# A helical minibinder against an NLA-like E3 ligase

A tryptophan projects from a helix near the C-terminus of the target, the malvid protein E3 ubiquitin-protein ligase NLA-like. A cysteine and a phenylalanine follow it, and the rest of the site is rich in charged side chains. The binder is a 93-residue design that meets this surface with two helices. All structures and binding effects described here come from a prediction model, not from the bench.

Target sequence: MAKKKQDTVFDPISLTCGHIYCYMCACSAASVNVVDGLKTADPSEKCPLCREVCVYKGSVHLDELSILLKRSCREYWEERRKTDRAGRLQQAKEYWDHRCRSFTGI

Starting binder: NRRIRELQREIRRLRRQLRRLIRRLMRLLAELFRAMRVRRRLRRAGLNHSRAMRRINRTISRIIDQIVFTILQIQDTIFDIAEAEFEIKELLQ

Predicted starting complex, target first:
Amino acid sequence: MAKKKQDTVFDPISLTCGHIYCYMCACSAASVNVVDGLKTADPSEKCPLCREVCVYKGSVHLDELSILLKRSCREYWEERRKTDRAGRLQQAKEYWDHRCRSFTGI
Amino acid sequence: NRRIRELQREIRRLRRQLRRLIRRLMRLLAELFRAMRVRRRLRRAGLNHSRAMRRINRTISRIIDQIVFTILQIQDTIFDIAEAEFEIKELLQ
């Protein structure tokens, strides 16, 4: 499967090791649901490229890079945003549906 | 300087919108928990196939949809604020 640079730049987050991923890709690599958020990742989870551990909790969003991508590649950014929103919607819906089914308390 | 003042007004507007969206999310979460308690009571009463059970399940599904949509609106508003702040930073250079 061919990698596109734009996929790694959309909604970019930098792990503490310096490798950059899209936020949803980072959540997938860290086995974290988007609702819980990337910083809840288990410290044993590794960067897919360099295999360093403890890289997710200190990660940072690169908001300025995201804004510059939107300006320079507007059509790509808008299309990728639609795909990203659909993925977040599905994941969040599944999360809340699961939580509601497993609710045994109040 | 005129453009900066326009952006500052836009940021204030967006922050008010963000506060309203956060309050809506908190209200929706409270509504969700209340609906889940109603559903639990119906289950304990053995009314799993009742009209009331079907109604509460539809209500829960509708609330979840509203929660998810509200979260996306919050994310969009935060990004719009970041965009406006970045433009002000550029204009001050």

Binder helix 1 covers the target's Trp96, Cys100 and Phe103, while helix 2 runs from Trp96 past a series of arginines and lysines to Glu64. Each mutant is built on and compared with the baseline, the best design up to that point. Edits always refer to the binder.

## The acidic end of helix 2

E83A is expected to reduce affinity. Binder Glu83 lies against the target's Ile67 and Lys70 and forms a salt bridge with the lysine, whereas alanine keeps only the Ile67 contact. Binder Asp80 picks up Lys70 but apparently does not compensate. Farther away, binder Leu32 loses target Cys100, and binder Arg40 loses its hydrogen bonds to the backbone of target Thr104 and Gly105.

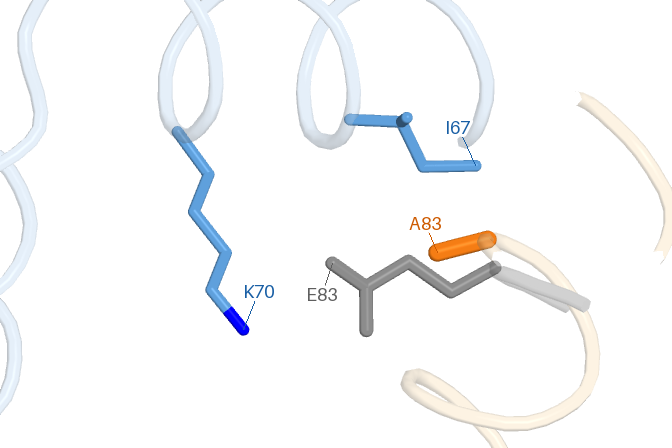
E83A beside target Ile67 and Lys70, with the old side chain in gray, the new one in orange and target residues in blue. These views use one predicted model apiece and draw its polar contacts as dashes; only those that persist from model to model count as bonds in the text.

With E90A, affinity is expected to drop sharply. Binder Glu90 pairs with target Arg71, which a methyl group cannot do. The arginine may benefit from an acidic partner, but the mutant cannot be placed reliably on the target, so this is only an inference.

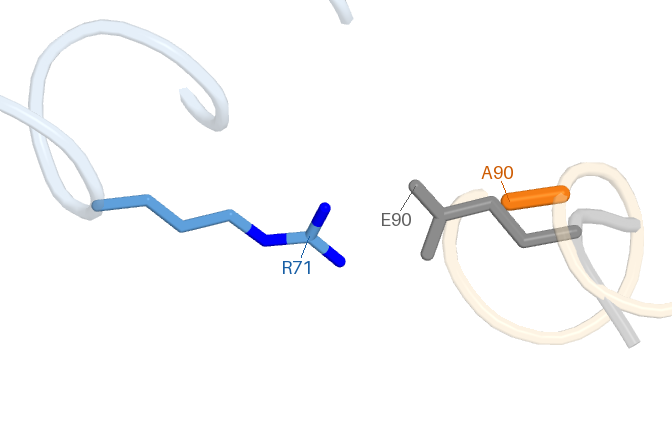
E90A overlaid on the baseline pose, with target Arg71.

## The tryptophan patch and the arginines

L32M/R37I is expected to leave affinity essentially unchanged. Methionine, a flexible hydrophobe, covers target Trp96 and Cys100 as Leu32 does. Binder Arg37 only grazes target Ile106 and isoleucine finds no lasting partner, so little is traded. The baseline stays.

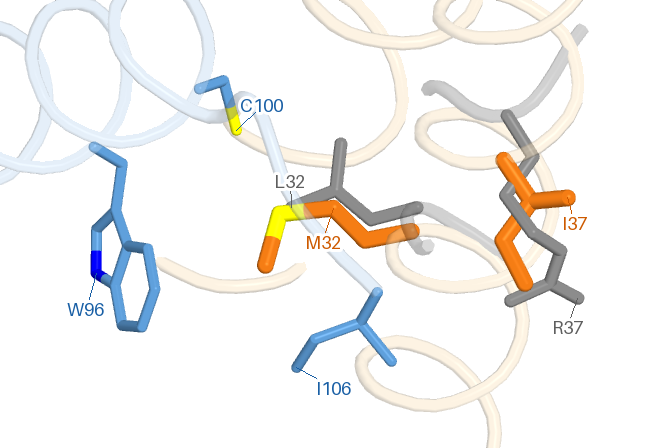
L32M/R37I with target Trp96, Cys100 and Ile106.

For L32M/D76E, the expectation is reduced affinity. Met32 again keeps its contacts, and Glu76 bridges target Arg81 and Arg85 just as Asp76 does, though binder Arg40 loses its hydrogen bond to the target's Thr104 backbone. Since L32M also appears in a neutral pair, the longer acid is the likelier cause, but the local contacts do not show why.

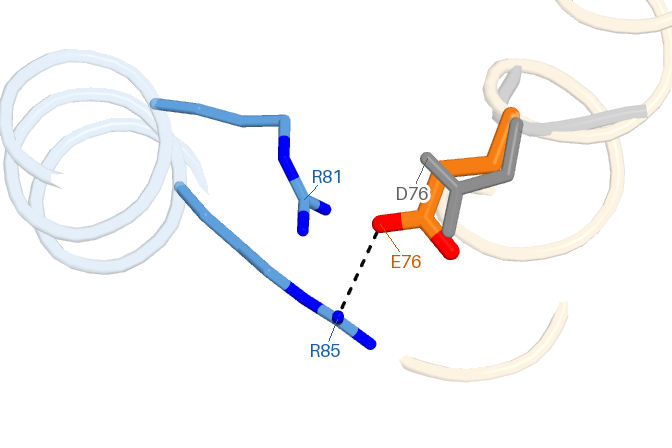
D76E with target Arg81 and Arg85.

L32N/E90D is expected to reduce affinity greatly. No dependable complex emerges. Asparagine brings a polar amide to where leucine covers target Trp96 and Cys100, and aspartate keeps the charge facing target Arg71 with less reach. Either could be responsible.

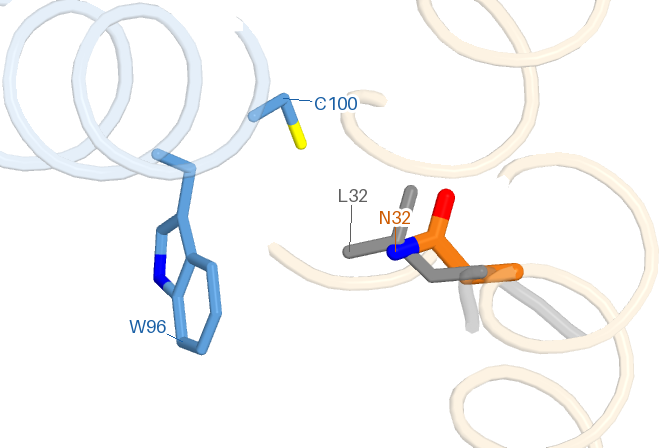
L32N overlaid on the baseline pose, with target Trp96 and Cys100.

## Along helix 2

E90K carries a large expected loss of affinity. The salt bridge to target Arg71 gives way to a positive charge facing another positive charge. Repulsion is plausible, although the binding mode is too uncertain to confirm it.

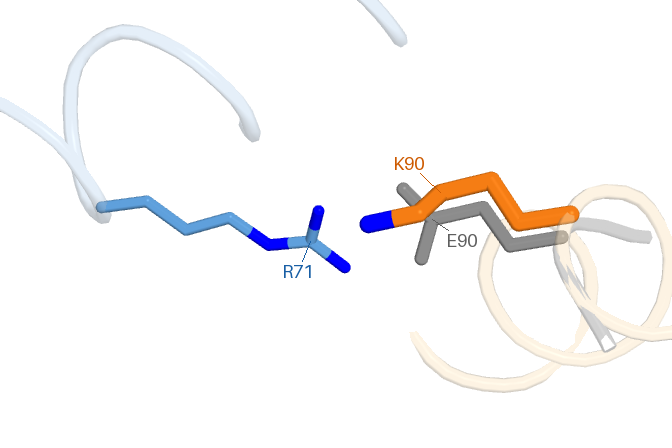
E90K overlaid on the baseline pose, with target Arg71.

F86Y/K89V is expected to cut affinity severely. Binder Phe86 nestles among target Glu64, Ile67, Leu68 and Arg71, where an added hydroxyl may be hard to accommodate, and valine cannot replace Lys89 in its salt bridge with Glu64. The mutant has no convincing placement, and the two edits cannot be separated.

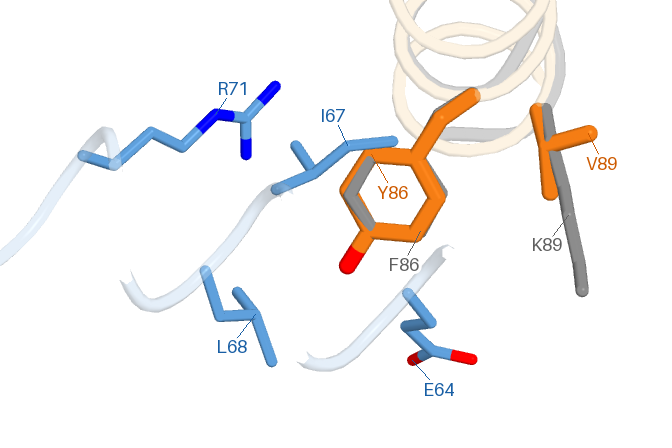
F86Y/K89V with target Glu64, Ile67, Leu68 and Arg71.

Under I64K/Q75N, expected affinity falls steeply. Binder Ile64 rests on target Trp96, while Gln75 merely brushes target Arg88. Putting a charge in a hydrophobic contact looks more costly than shortening a marginal amide, but neither edit is isolated and the complex is poorly defined.

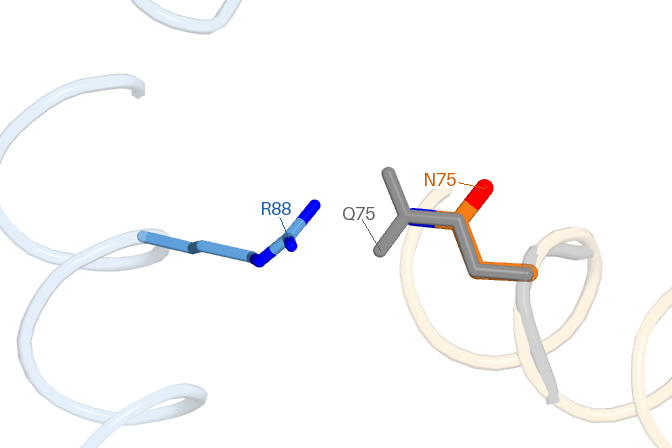
Q75N overlaid on the baseline pose, with target Arg88.

## The two ends of the interface

F33V makes no appreciable difference to expected affinity. Binder Phe33 lies against target Phe103, and the smaller valine makes no persistent contact. This aromatic pairing seems dispensable, perhaps because binder Met36 also covers the ring. The edit is not kept.

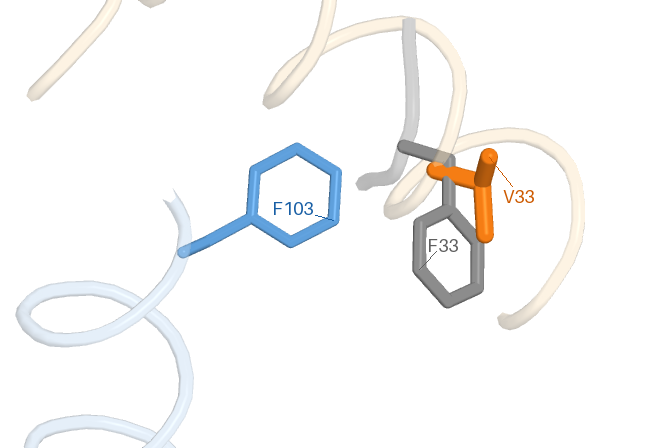
F33V with target Phe103.

K89R/E90Q is expected to reduce affinity substantially. The original residues form salt bridges with target Glu64 and Arg71, respectively. Arginine preserves the positive charge in a different shape, while glutamine removes the neighboring negative one. With no trustworthy arrangement of the chains, the share of each is unknown.

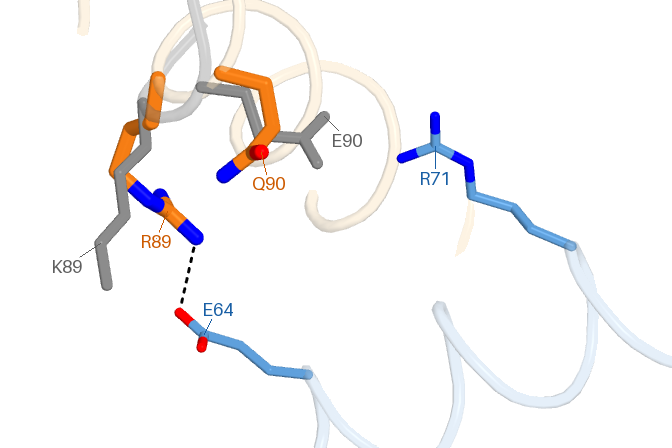
K89R/E90Q with target Glu64 and Arg71.

R43H is expected to enhance affinity. Binder Arg43 has no lasting partner, but the compact histidine ring settles against target Thr104. Binder Arg40 trades its backbone hydrogen bonds for packing on target Phe103 and Thr104. On helix 2, Ile64 gains contact with target Lys93 as Ser61 loses its hydrogen bond to it. A closer fit around the target's C-terminus may account for the gain, and R43H enters the baseline.

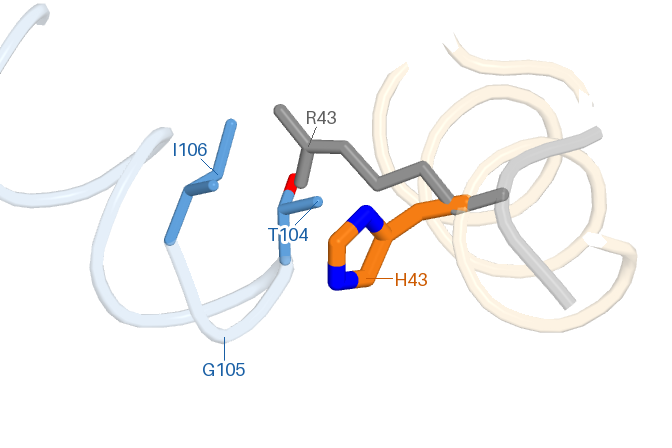
R43H with target Thr104, Gly105 and Ile106.

## The middle of helix 2

Q75R/D76T brings a marked reduction in expected affinity. Threonine cannot maintain the salt bridges from Asp76 to target Arg81 and Arg85, and Arg75 adds positive charge beside target Arg88. Both edits seem ill suited to this basic patch, though no reliable complex is available to check.

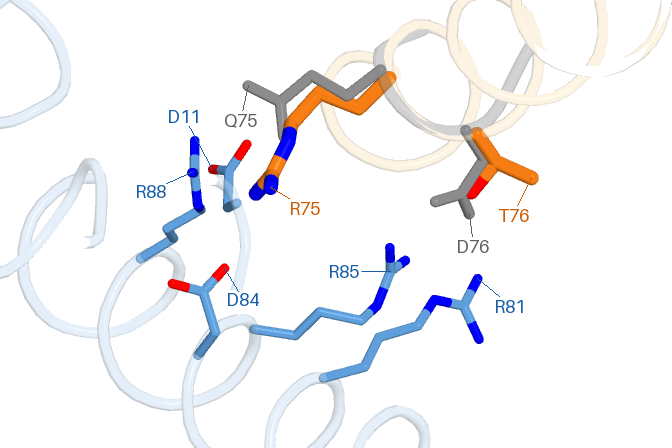
Q75R/D76T overlaid on the baseline pose, with target Asp11, Arg81, Asp84, Arg85 and Arg88.

## Around Trp96, Cys100 and Phe103

R37V/R39A is expected to enhance affinity. In the current baseline binder Arg37 leans on target Phe103, and valine preserves this contact. Arg39 packs on target Cys100 and hydrogen-bonds to its backbone and to Thr104, while alanine just skims Thr104. Binder His43 gains target Gly105, and Leu72 gains target Leu89. Shedding long, positive side chains may help against a basic target, but the contacts alone do not explain the result. Both edits join the baseline.

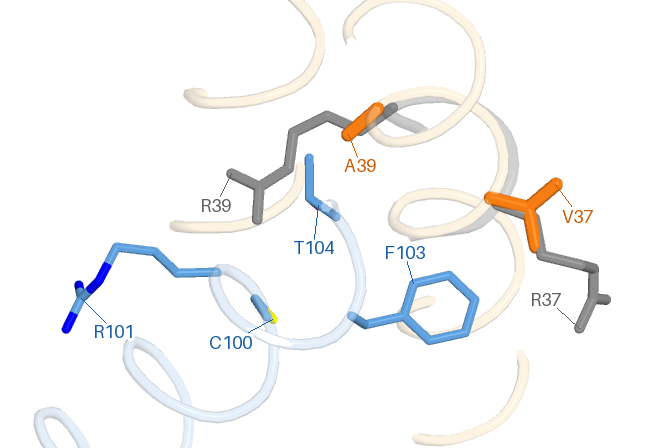
R37V/R39A with target Cys100, Arg101, Phe103 and Thr104.

With L32F/V68A, affinity is expected to rise. Phenylalanine offers a broader, aromatic face to target Trp96 and Cys100, while alanine largely withdraws from target Leu89 and Ala92, which Val68 packs against. Binder Arg40 gains a hydrogen bond to the target's Phe103 backbone and Leu72 reaches target Arg88, although His43 leaves Thr104 and Gly105. More bulk on one helix and less on the other may reseat the binder. The edits are carried forward together, with neither credited alone.

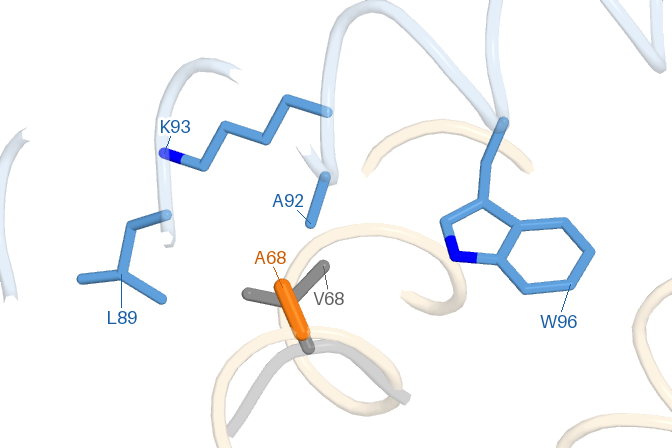
V68A with target Leu89, Ala92, Lys93 and Trp96.

## Facing Arg71

E90I is expected to have little effect on affinity. Isoleucine makes no sustained target contact, but binder Glu87 takes over the salt bridge with target Arg71. Glu90 itself is therefore replaceable here. The contrast with E90A could reflect the different side chain or the edits adopted since. The baseline retains Glu90.

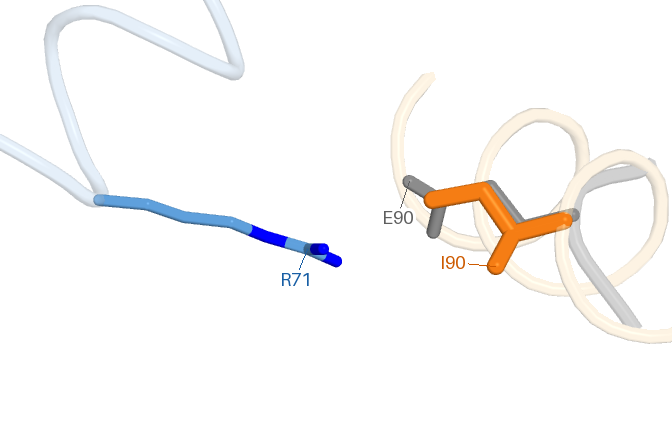
E90I with target Arg71.

## The C-terminal end of the target

For M36K/R40K, a large drop in affinity is expected. Lys36 still lies on target Cys100 and Phe103 and adds a hydrogen bond to the Arg99 backbone, but it brings charge into a nonpolar contact. Lys40 keeps Phe103 packing while losing arginine's backbone hydrogen bond and its contact with target Thr104. Binder Phe33 also leaves Phe103. Either edit could disturb this patch.

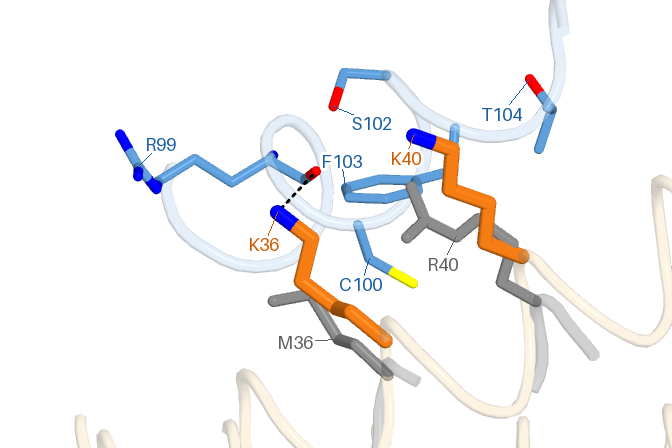
M36K/R40K with target Arg99, Cys100, Ser102, Phe103 and Thr104.

## The resulting design

The best design combines L32F/R37V/R39A/R43H/V68A. Its interface is confidently modelled, and its expected affinity is far above that of the start.

Final binder: NRRIRELQREIRRLRRQLRRLIRRLMRLLAEFFRAMVVARRLHRAGLNHSRAMRRINRTISRIIDQIAFTILQIQDTIFDIAEAEFEIKELLQ

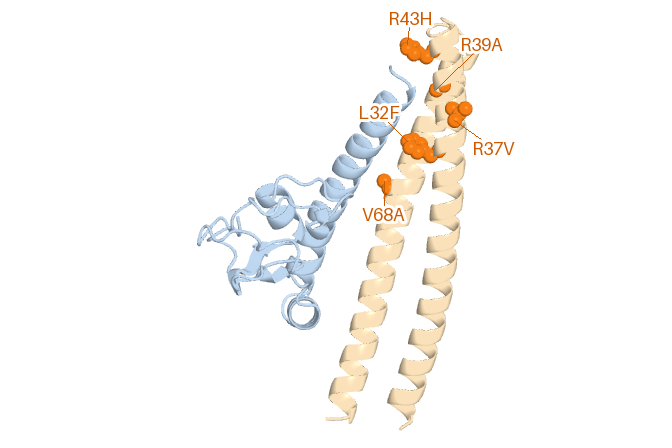
The whole final complex, with the target in pale blue, the binder in pale orange and side chains that differ from the start as orange spheres.

## What the target wants

The predictions favor hydrophobic cover for the target's Trp96, Cys100 and Phe103. Binder Leu29, Phe32, Met36, Val37, Ile60, Ile64 and Ile67 supply it, while position 33 tolerates a smaller residue. Arg40 and His43 suit the target's C-terminal end, and alanines at 39 and 68 work in the combinations tried.

Along helix 2, the predictions favor complementary charges: binder Asp65 for target Lys93, Asp76 for Arg81 and Arg85, Glu83 for Lys70, Lys89 for Glu64, and an acid at 90 or possibly 87 for Arg71. Binder Leu72, Phe79 and Phe86 provide the packing between these pairs.

They argue against alanine at binder position 83 and against alanine or lysine at 90. Less certainly, because the evidence comes from paired edits, they disfavor polar or charged residues at 32, 36 and 64, replacing Asp76, and adding positive charge opposite the target's arginines.